# Refining a minibinder against an Rrf2 family regulator

The starting design is an 82-residue minibinder that lays two helices against an Rrf2 family transcriptional regulator from Bacteroidota.

Target sequence: MLSNSCKYAIRAIIYLALKEENNKRIGIKEIATELDIPSPFLGKILQILAKNKILKSIKGPNGGFYFAKRPNEITLLSIIEIIDGLDFLNNCLIGLRSCSANNNYDMQCPLHEKYEPISKQIYELFSSETIESIKLKIITSGETIAL

Starting design: NNSEDFDDLLREIEEIIQNLRRLKRKAERRYERLRRKPRKSEEDRRIMRMLAELIDVIEDDIFILEAIKDELEIPMDRYFRQ

Predicted structure:
């Protein structure tokens, strides 16, 4: 099951991208308040992203977070992998045949052939969407709604 | 057009979810037919285990996709509140 941690990570990262200004850092309290996320959960999530070089952190009462990687280099797949791992794809990774390699029977599940193209679509979606592309889609959608 | 790109993204996610739900129902029906057999071969039991694993994978895929879709559908004013 996808944890709430991954959902909070995606929301926090998108918020940071929307507020990005010349390495301006944003504090945990601001992000937690704006997104209605419990501060202890948010703090843990942002530190994980900093450990994995998505964000940088600045300690202290005026500390916060800002991007270490450019938003156009951060895919949805990379965030999901960091927070939840790729085990959500079972032992059959999207585009990989690891289930076939682990199965010594000549017969495969009849529905595997129907699942494979769907799993490839999921992988392509998560690997092609970046934080930048999502940010731009959100901004454009908001401009359309406001008019 | 970026506005059409956003709607296309949401539509793509929903289409994948619907295809997964359809496949899940097929797997569940086949699992149930095997479960109801009065005598099950070892192959029947093996197929049931494979179907149960596929159902679990599909459920995880749907959960992630729904979570992402819900986050993308958050009203714009939430991101731009002061």
């Amino acid at each position: 099951m996808l944890s709430n941690s991954c959902k909070y990570a995606i929301r926090a990262i998108i918020y940071l991208a929307l507020k990005e200004e010349n390495n301006k850092r944003i504090g945990i309290k601001e992000i937690a308040t704006e997104l209605d996320i419990p501060s202890p959960f948010l703090g843990k999530i942002l530190q994980i992203l900093a450990k994995n070089k998505i964000l940088k952190s600045i300690k202290g009462p005026n500390g916060g977070f800002y991007f270490a990687k450019r938003p156009n280099e951060i895919t949805l797949l990379s965030i999901i992998e960091i927070i939840d791992g790729l085990d959500f794809l079972n032992n059959c990774l999207i585009g990989l045949r690891s289930c076939s390699a682990n199965n010594n029977y000549d017969m495969q599940c009849p529905l595997h052939e129907k699942y494979e193209p769907i799993s490839k679509q999921i992988y392509e979606l998560f690997s092609s969407e970046t934080i930048e592309s999502i940010k731009l889609k959100i901004i454009t959608s908001g401009e359309t709604i406001a008019l | 057009n970026n506005s059409e790109d956003f709607d296309d993204l949401l539509r793509e996610i929903e289409e994948i979810i619907q295809n997964l739900r359809r496949l899940k129902r097929k797997a569940e029906r086949r699992y149930e037919r095997l479960r109801r057999k009065p005598r099950k071969s070892e192959e029947d039991r093996r197929i049931m285990r494979m179907l149960a694993e596929l159902i679990d994978v599909i459920e995880d895929d749907i959960f992630i996709l729904e979570a992402i879709k819900d986050e993308l559908e958050i009203p714009m004013d939430r991101y731009f509140r002061q």

Helix 1 runs along target L111, Y115, I118, I122 and L125. Helix 2 also covers target Y115 and I122, then continues past target F126 to target R11 and L18. Residues not labelled as the target's are the binder's. All structures and outcomes here are computed, and none is measured.

## R78Y

R78, late in helix 2, sits near another positive charge, target R11. Should it become tyrosine, recognition of the target is predicted to improve. The pose shifts and Y78 rests against target E34, with relief of charge repulsion a likely benefit. R78Y is carried forward.

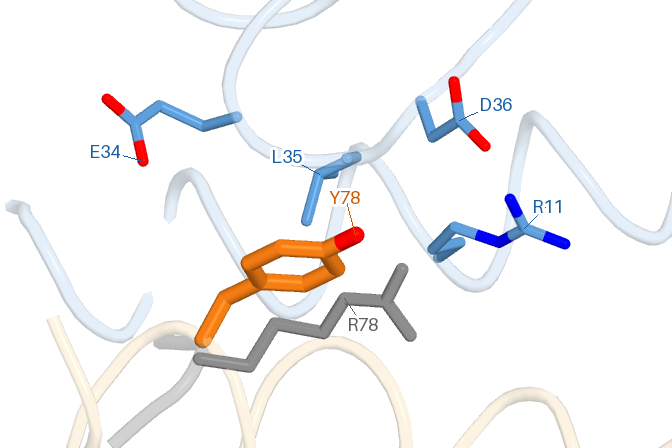
R78Y, with the old side chain gray, the new one orange, and target R11, E34, L35 and D36 blue. Each close-up shows one of several predicted models, with close polar atoms joined by dashes; the description keeps to bonds found in a majority of the models.

## L65F/M76L

In helix 2, L65 touches target I122 and F126, and M76 touches target I138. Predicted binding with this pair worsens sharply relative to the best design so far. No reliable pose emerges. Phenylalanine may be too bulky here, though either replacement could be responsible.

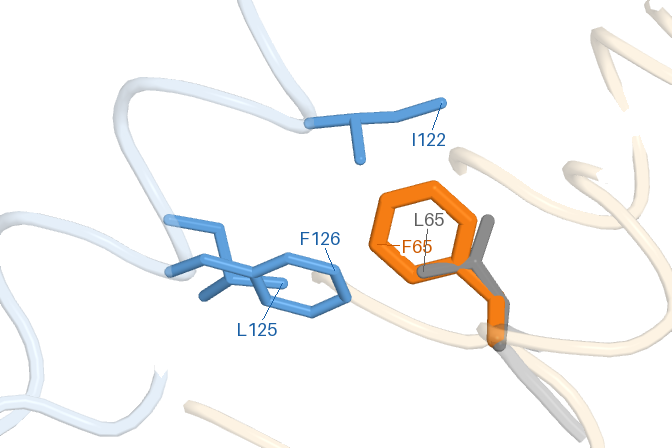
L65F overlaid on the earlier pose, with target I122, L125 and F126.

## F6W/E71W

F6 in helix 1 contacts target K137, I138 and S141, while E71 in helix 2 meets target K7 and forms a salt bridge with target R11. It would seem that the two tryptophans leave predicted affinity much lower. W6 keeps similar neighbours, and W71 spreads over target C6, K7, I10 and R11. The wider contact may not repay the lost charge pair.

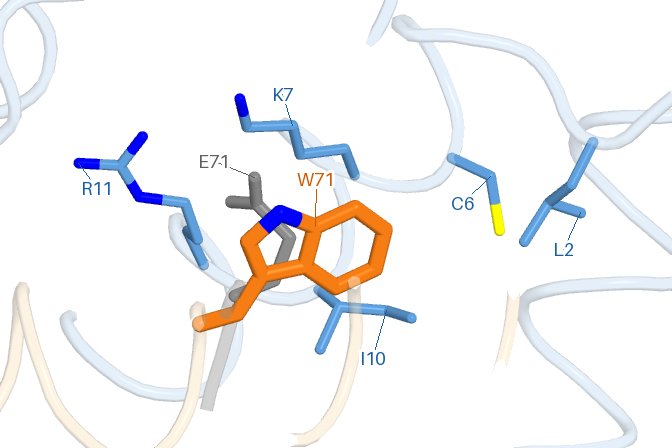
E71W beside target C6, K7, I10 and R11.

## L23I/I74E

L23 in helix 1 lies against target L111, K114 and Y115, and I74 in helix 2 against target R11. This design is predicted to bind far more weakly than the best design so far. In a shifted pose, I23 trades target L111 and Y115 for target I118, and E74 finds no stable partner. Either loss of packing could matter.

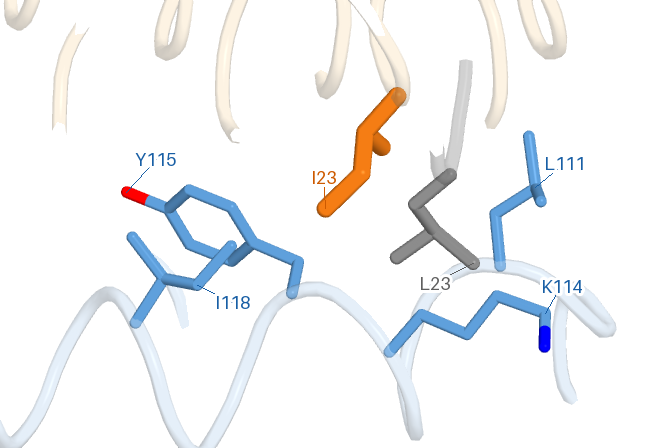
L23I among target L111, K114, Y115 and I118.

## L54I

L54 in helix 2 contacts target L111 and Y115. The prediction is that isoleucine does little to binding. I54 keeps both partners, suggesting that this site accepts either branching pattern. L54 stays.

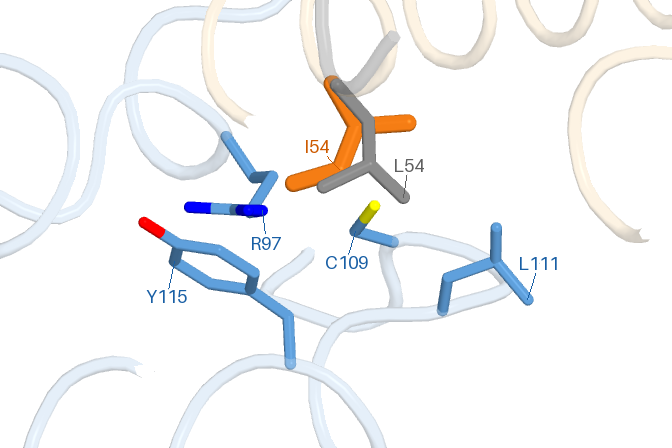
L54I near target L111 and Y115.

## D61M/E71Q

D61, midway along helix 2, hydrogen-bonds to target Y115 and touches target I122, while E71 pairs with target R11. Should both be replaced, recognition is expected to deteriorate. The binder shifts, M61 meets target F88 and I122, and Q71 hydrogen-bonds to target R11. Losing the tyrosine bond, the salt bridge or both is a plausible cause.

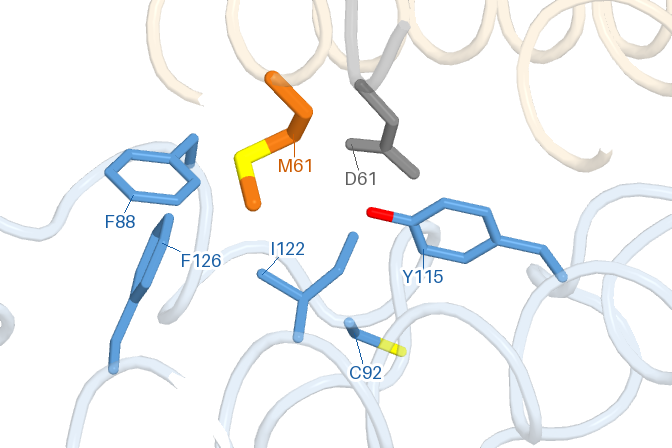
D61M with target F88, Y115 and I122.

## F6V/L72Y

F6 rests on target K137 and I138, and L72 in helix 2 on target I134. Modelled binding with these replacements worsens greatly, and the binder cannot be placed with confidence. Valine may leave a gap, or tyrosine may crowd its site.

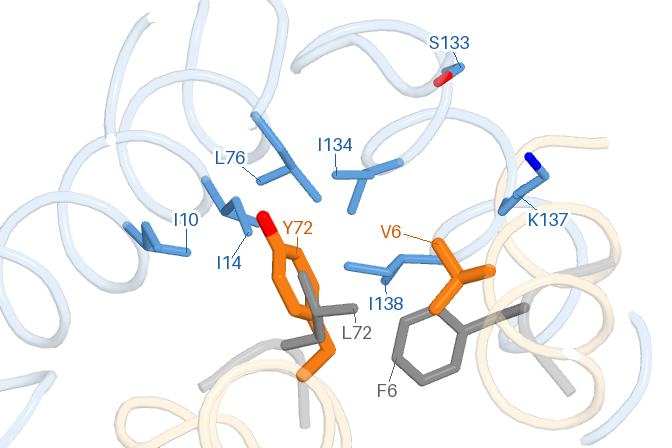
F6V/L72Y overlaid on the earlier pose, with target I134, K137 and I138.

## E53Q/L65D

E53 in helix 2 only grazes target G95 and S98, whereas L65 sits against target I122 and F126. The pair appears to leave computed affinity far lower. No dependable pose results. Burying aspartate's charge against hydrophobic residues is the likelier problem.

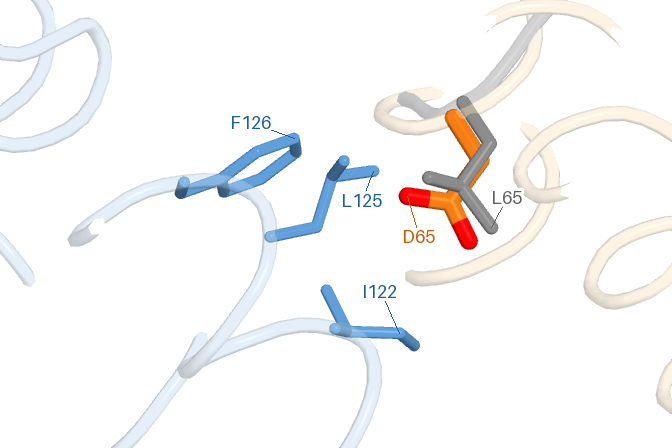
L65D overlaid on the earlier pose, with target I122, L125 and F126.

## S3N/R46I

S3, in the opening loop, has no regular partner, and R46 in helix 2 brushes target S98. This design is expected to bind more weakly than the best design so far. N3 skims target T140 and S141, and I46 meets target Y105. Other contacts come and go without clearly explaining the decline.

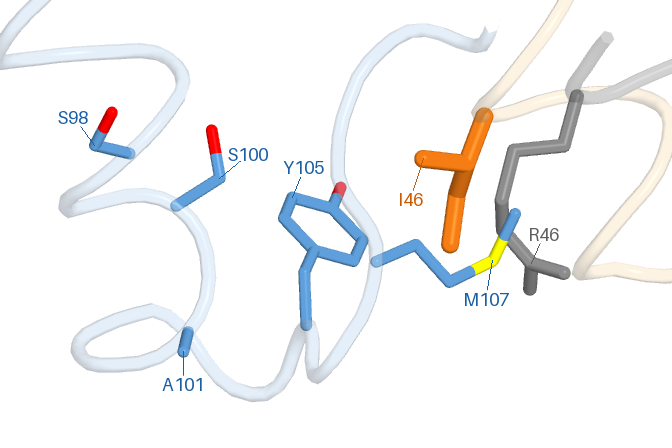
R46I near target S98, Y105 and M107.

## L9N

L9 in helix 1 leans on target E129 and K137. The prediction is that asparagine greatly reduces binding. The pose becomes uncertain. Although both neighbours are charged, leucine probably covers their hydrocarbon stems, a job that a short polar amide does poorly.

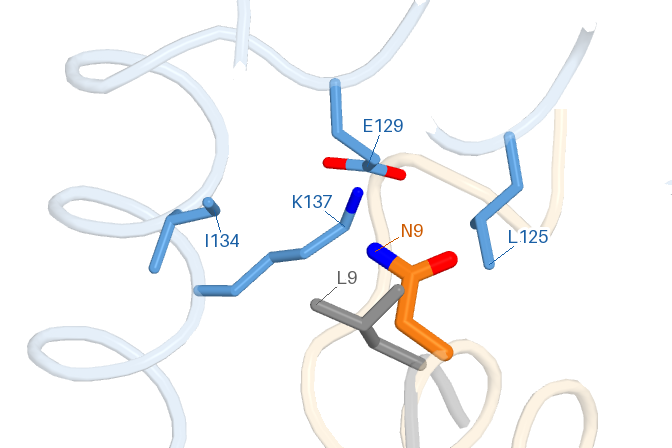
L9N overlaid on the earlier pose, with target E129, I134 and K137.

## L23H/F63R

L23 contacts target L111, K114 and Y115, and F63 in helix 2 contacts target M1. Should both be replaced, predicted recognition will deteriorate severely. No trustworthy pose is found. Each replacement makes a hydrophobic contact residue polar, so either could be responsible.

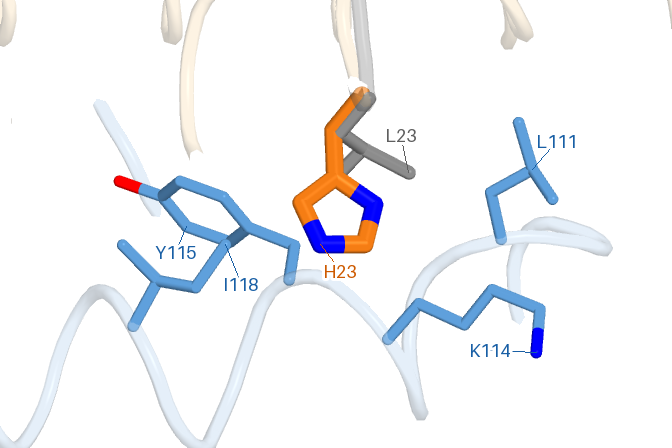
L23H overlaid on the earlier pose, with target L111, K114 and Y115.

## R46H

R46 makes only glancing contact with target S98. Predicted binding with histidine roughly holds. H46 just reaches target M107, consistent with a peripheral position. R46 stays.

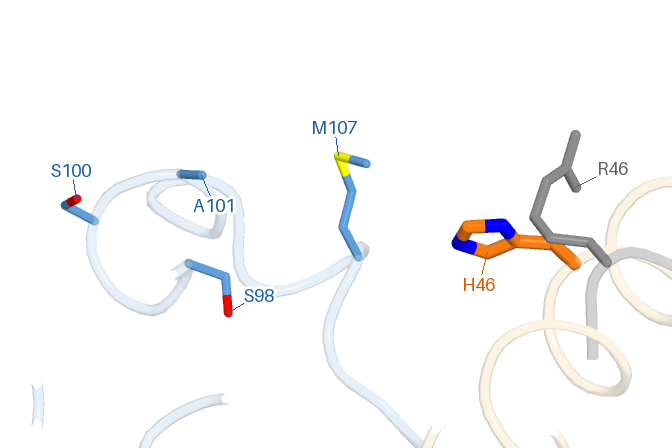
R46H near target S98 and M107.

## I16L/K26Q

In helix 1, I16 touches target Q121 and I122, while K26 touches target L111 near the positive target K114. It would seem that the pair leaves modelled affinity about where it was. Both positions keep their packing, and Q26 hydrogen-bonds to target K114. F6 loses a backbone hydrogen bond to target S141, perhaps offsetting that gain. Neither replacement is kept.

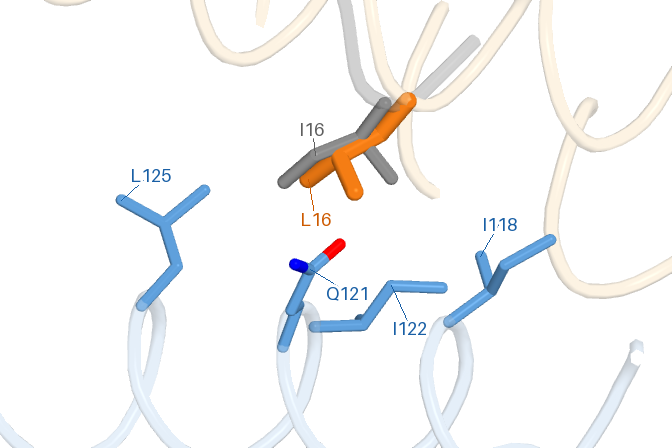
I16L beside target Q121 and I122.

## E4D/L65E

E4, in the opening loop, grazes target K137, and L65 contacts target I122 and F126. This design is predicted to bind much more weakly than the best design so far. It has no convincing pose. Glutamate, like aspartate, probably puts charge where the target favors hydrocarbon.

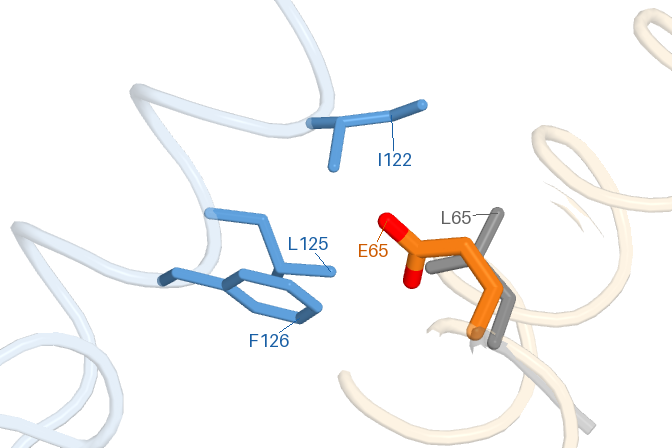
L65E overlaid on the earlier pose, with target I122, L125 and F126.

## F80Y

F80, near the end of helix 2, lies on target I138 and G142. The prediction is that tyrosine reduces binding. Y80 hydrogen-bonds to the backbone of target I138 and I139, but I68 loses target L2 and P75 loses target R11. The new bonds may not cover the cost of lost packing and of stripping water from the hydroxyl.

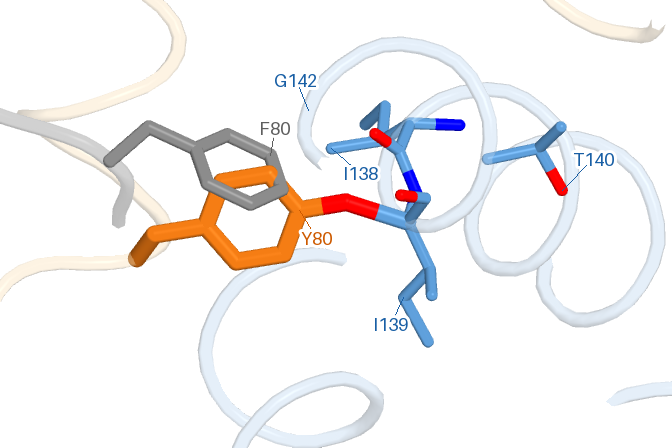
F80Y with target I138, I139 and G142.

## D5S/P75M

D5, in the opening loop, lightly touches target K137 and S141, and P75 in helix 2 contacts target R11 and I14. Should both be replaced, recognition is predicted to improve. S5 remains marginal, while M75 keeps proline's partners and adds target Y15 and L35. Methionine's reach and better fit to a helix may explain the gain, although its effect is not isolated. Both replacements are carried forward with R78Y.

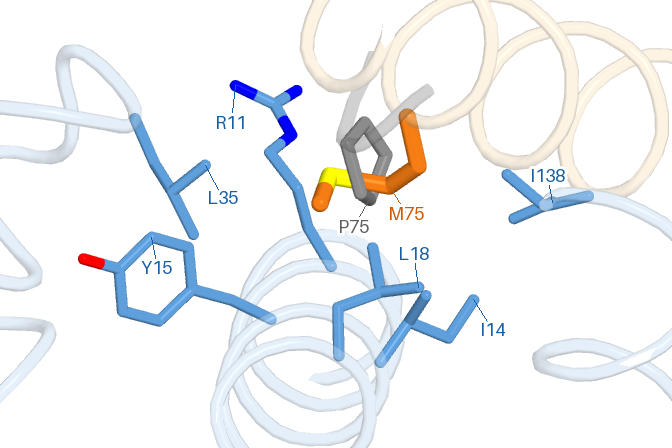
P75M among target R11, I14, Y15 and L35.

## M50Q/I64V

In helix 2, M50 now has no consistent partner, while I64 nestles against target L2, F88 and F126. Computed binding with this pair worsens greatly, leaving no reliable pose. Valine may underfill the hydrophobic site, though M50Q could contribute.

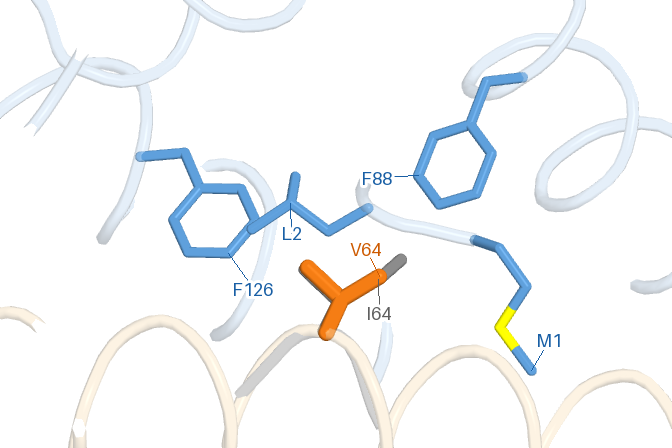
I64V overlaid on the earlier pose, with target L2, F88 and F126.

## E4M/I68V

E4 brushes target K137, and I68 in helix 2 contacts target L2 and F126. The pair seems to leave predicted affinity about unchanged. M4 settles against target K137, while V68 keeps only target F126, so gain and loss may cancel or both be small. Neither replacement is kept.

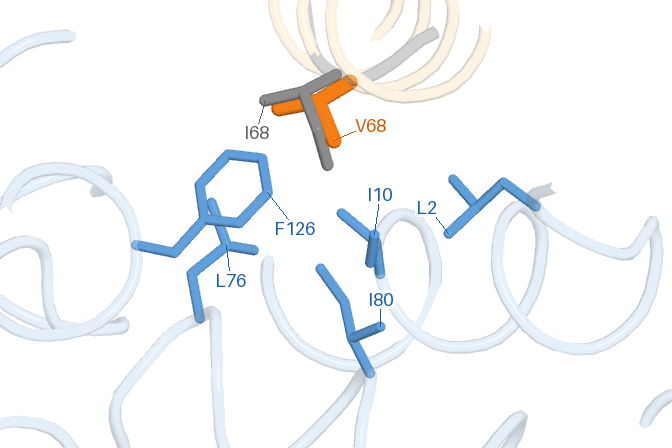
I68V near target L2 and F126.

## D5S/P75M/R78Y and what the target favors

The best design overall carries D5S/P75M/R78Y. It has a confidently modelled interface and is predicted to bind far better than the start.

Final design: NNSESFDDLLREIEEIIQNLRRLKRKAERRYERLRRKPRKSEEDRRIMRMLAELIDVIEDDIFILEAIKDELEIMMDYYFRQ

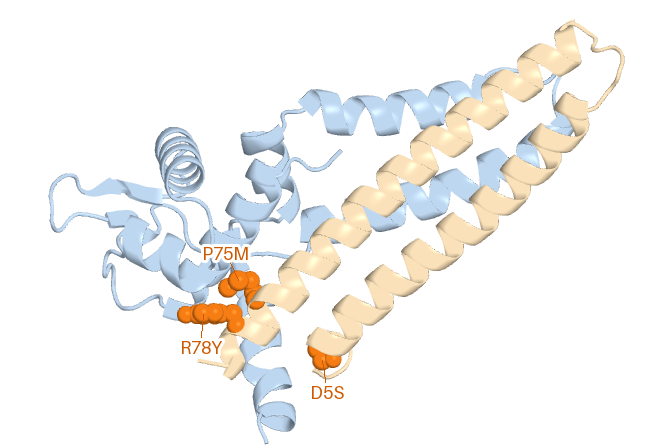
The final complex, with the target pale blue, the binder pale orange and the side chains of D5S/P75M/R78Y as orange spheres.

The predictions favor a long hydrophobic face. L20, L23, L54, V57 and I58 surround target Y115, while I64, L65 and I68 cover target F126, and F6 and L9 lie along target K137. Two acidic residues appear worth keeping: D61 for its hydrogen bond to target Y115, and E71 for its salt bridge to target R11. Near that arginine, tyrosine is favored over a positive charge at 78, and probably methionine over proline at 75.

Conservative replacements appear tolerated at 16, 54 and 68. The predictions argue against asparagine at 9 and an added hydroxyl at 80. On the weaker evidence of paired replacements, they also discourage charge or aromatic bulk at 65, a smaller side chain at 64, and replacing F6 or L23.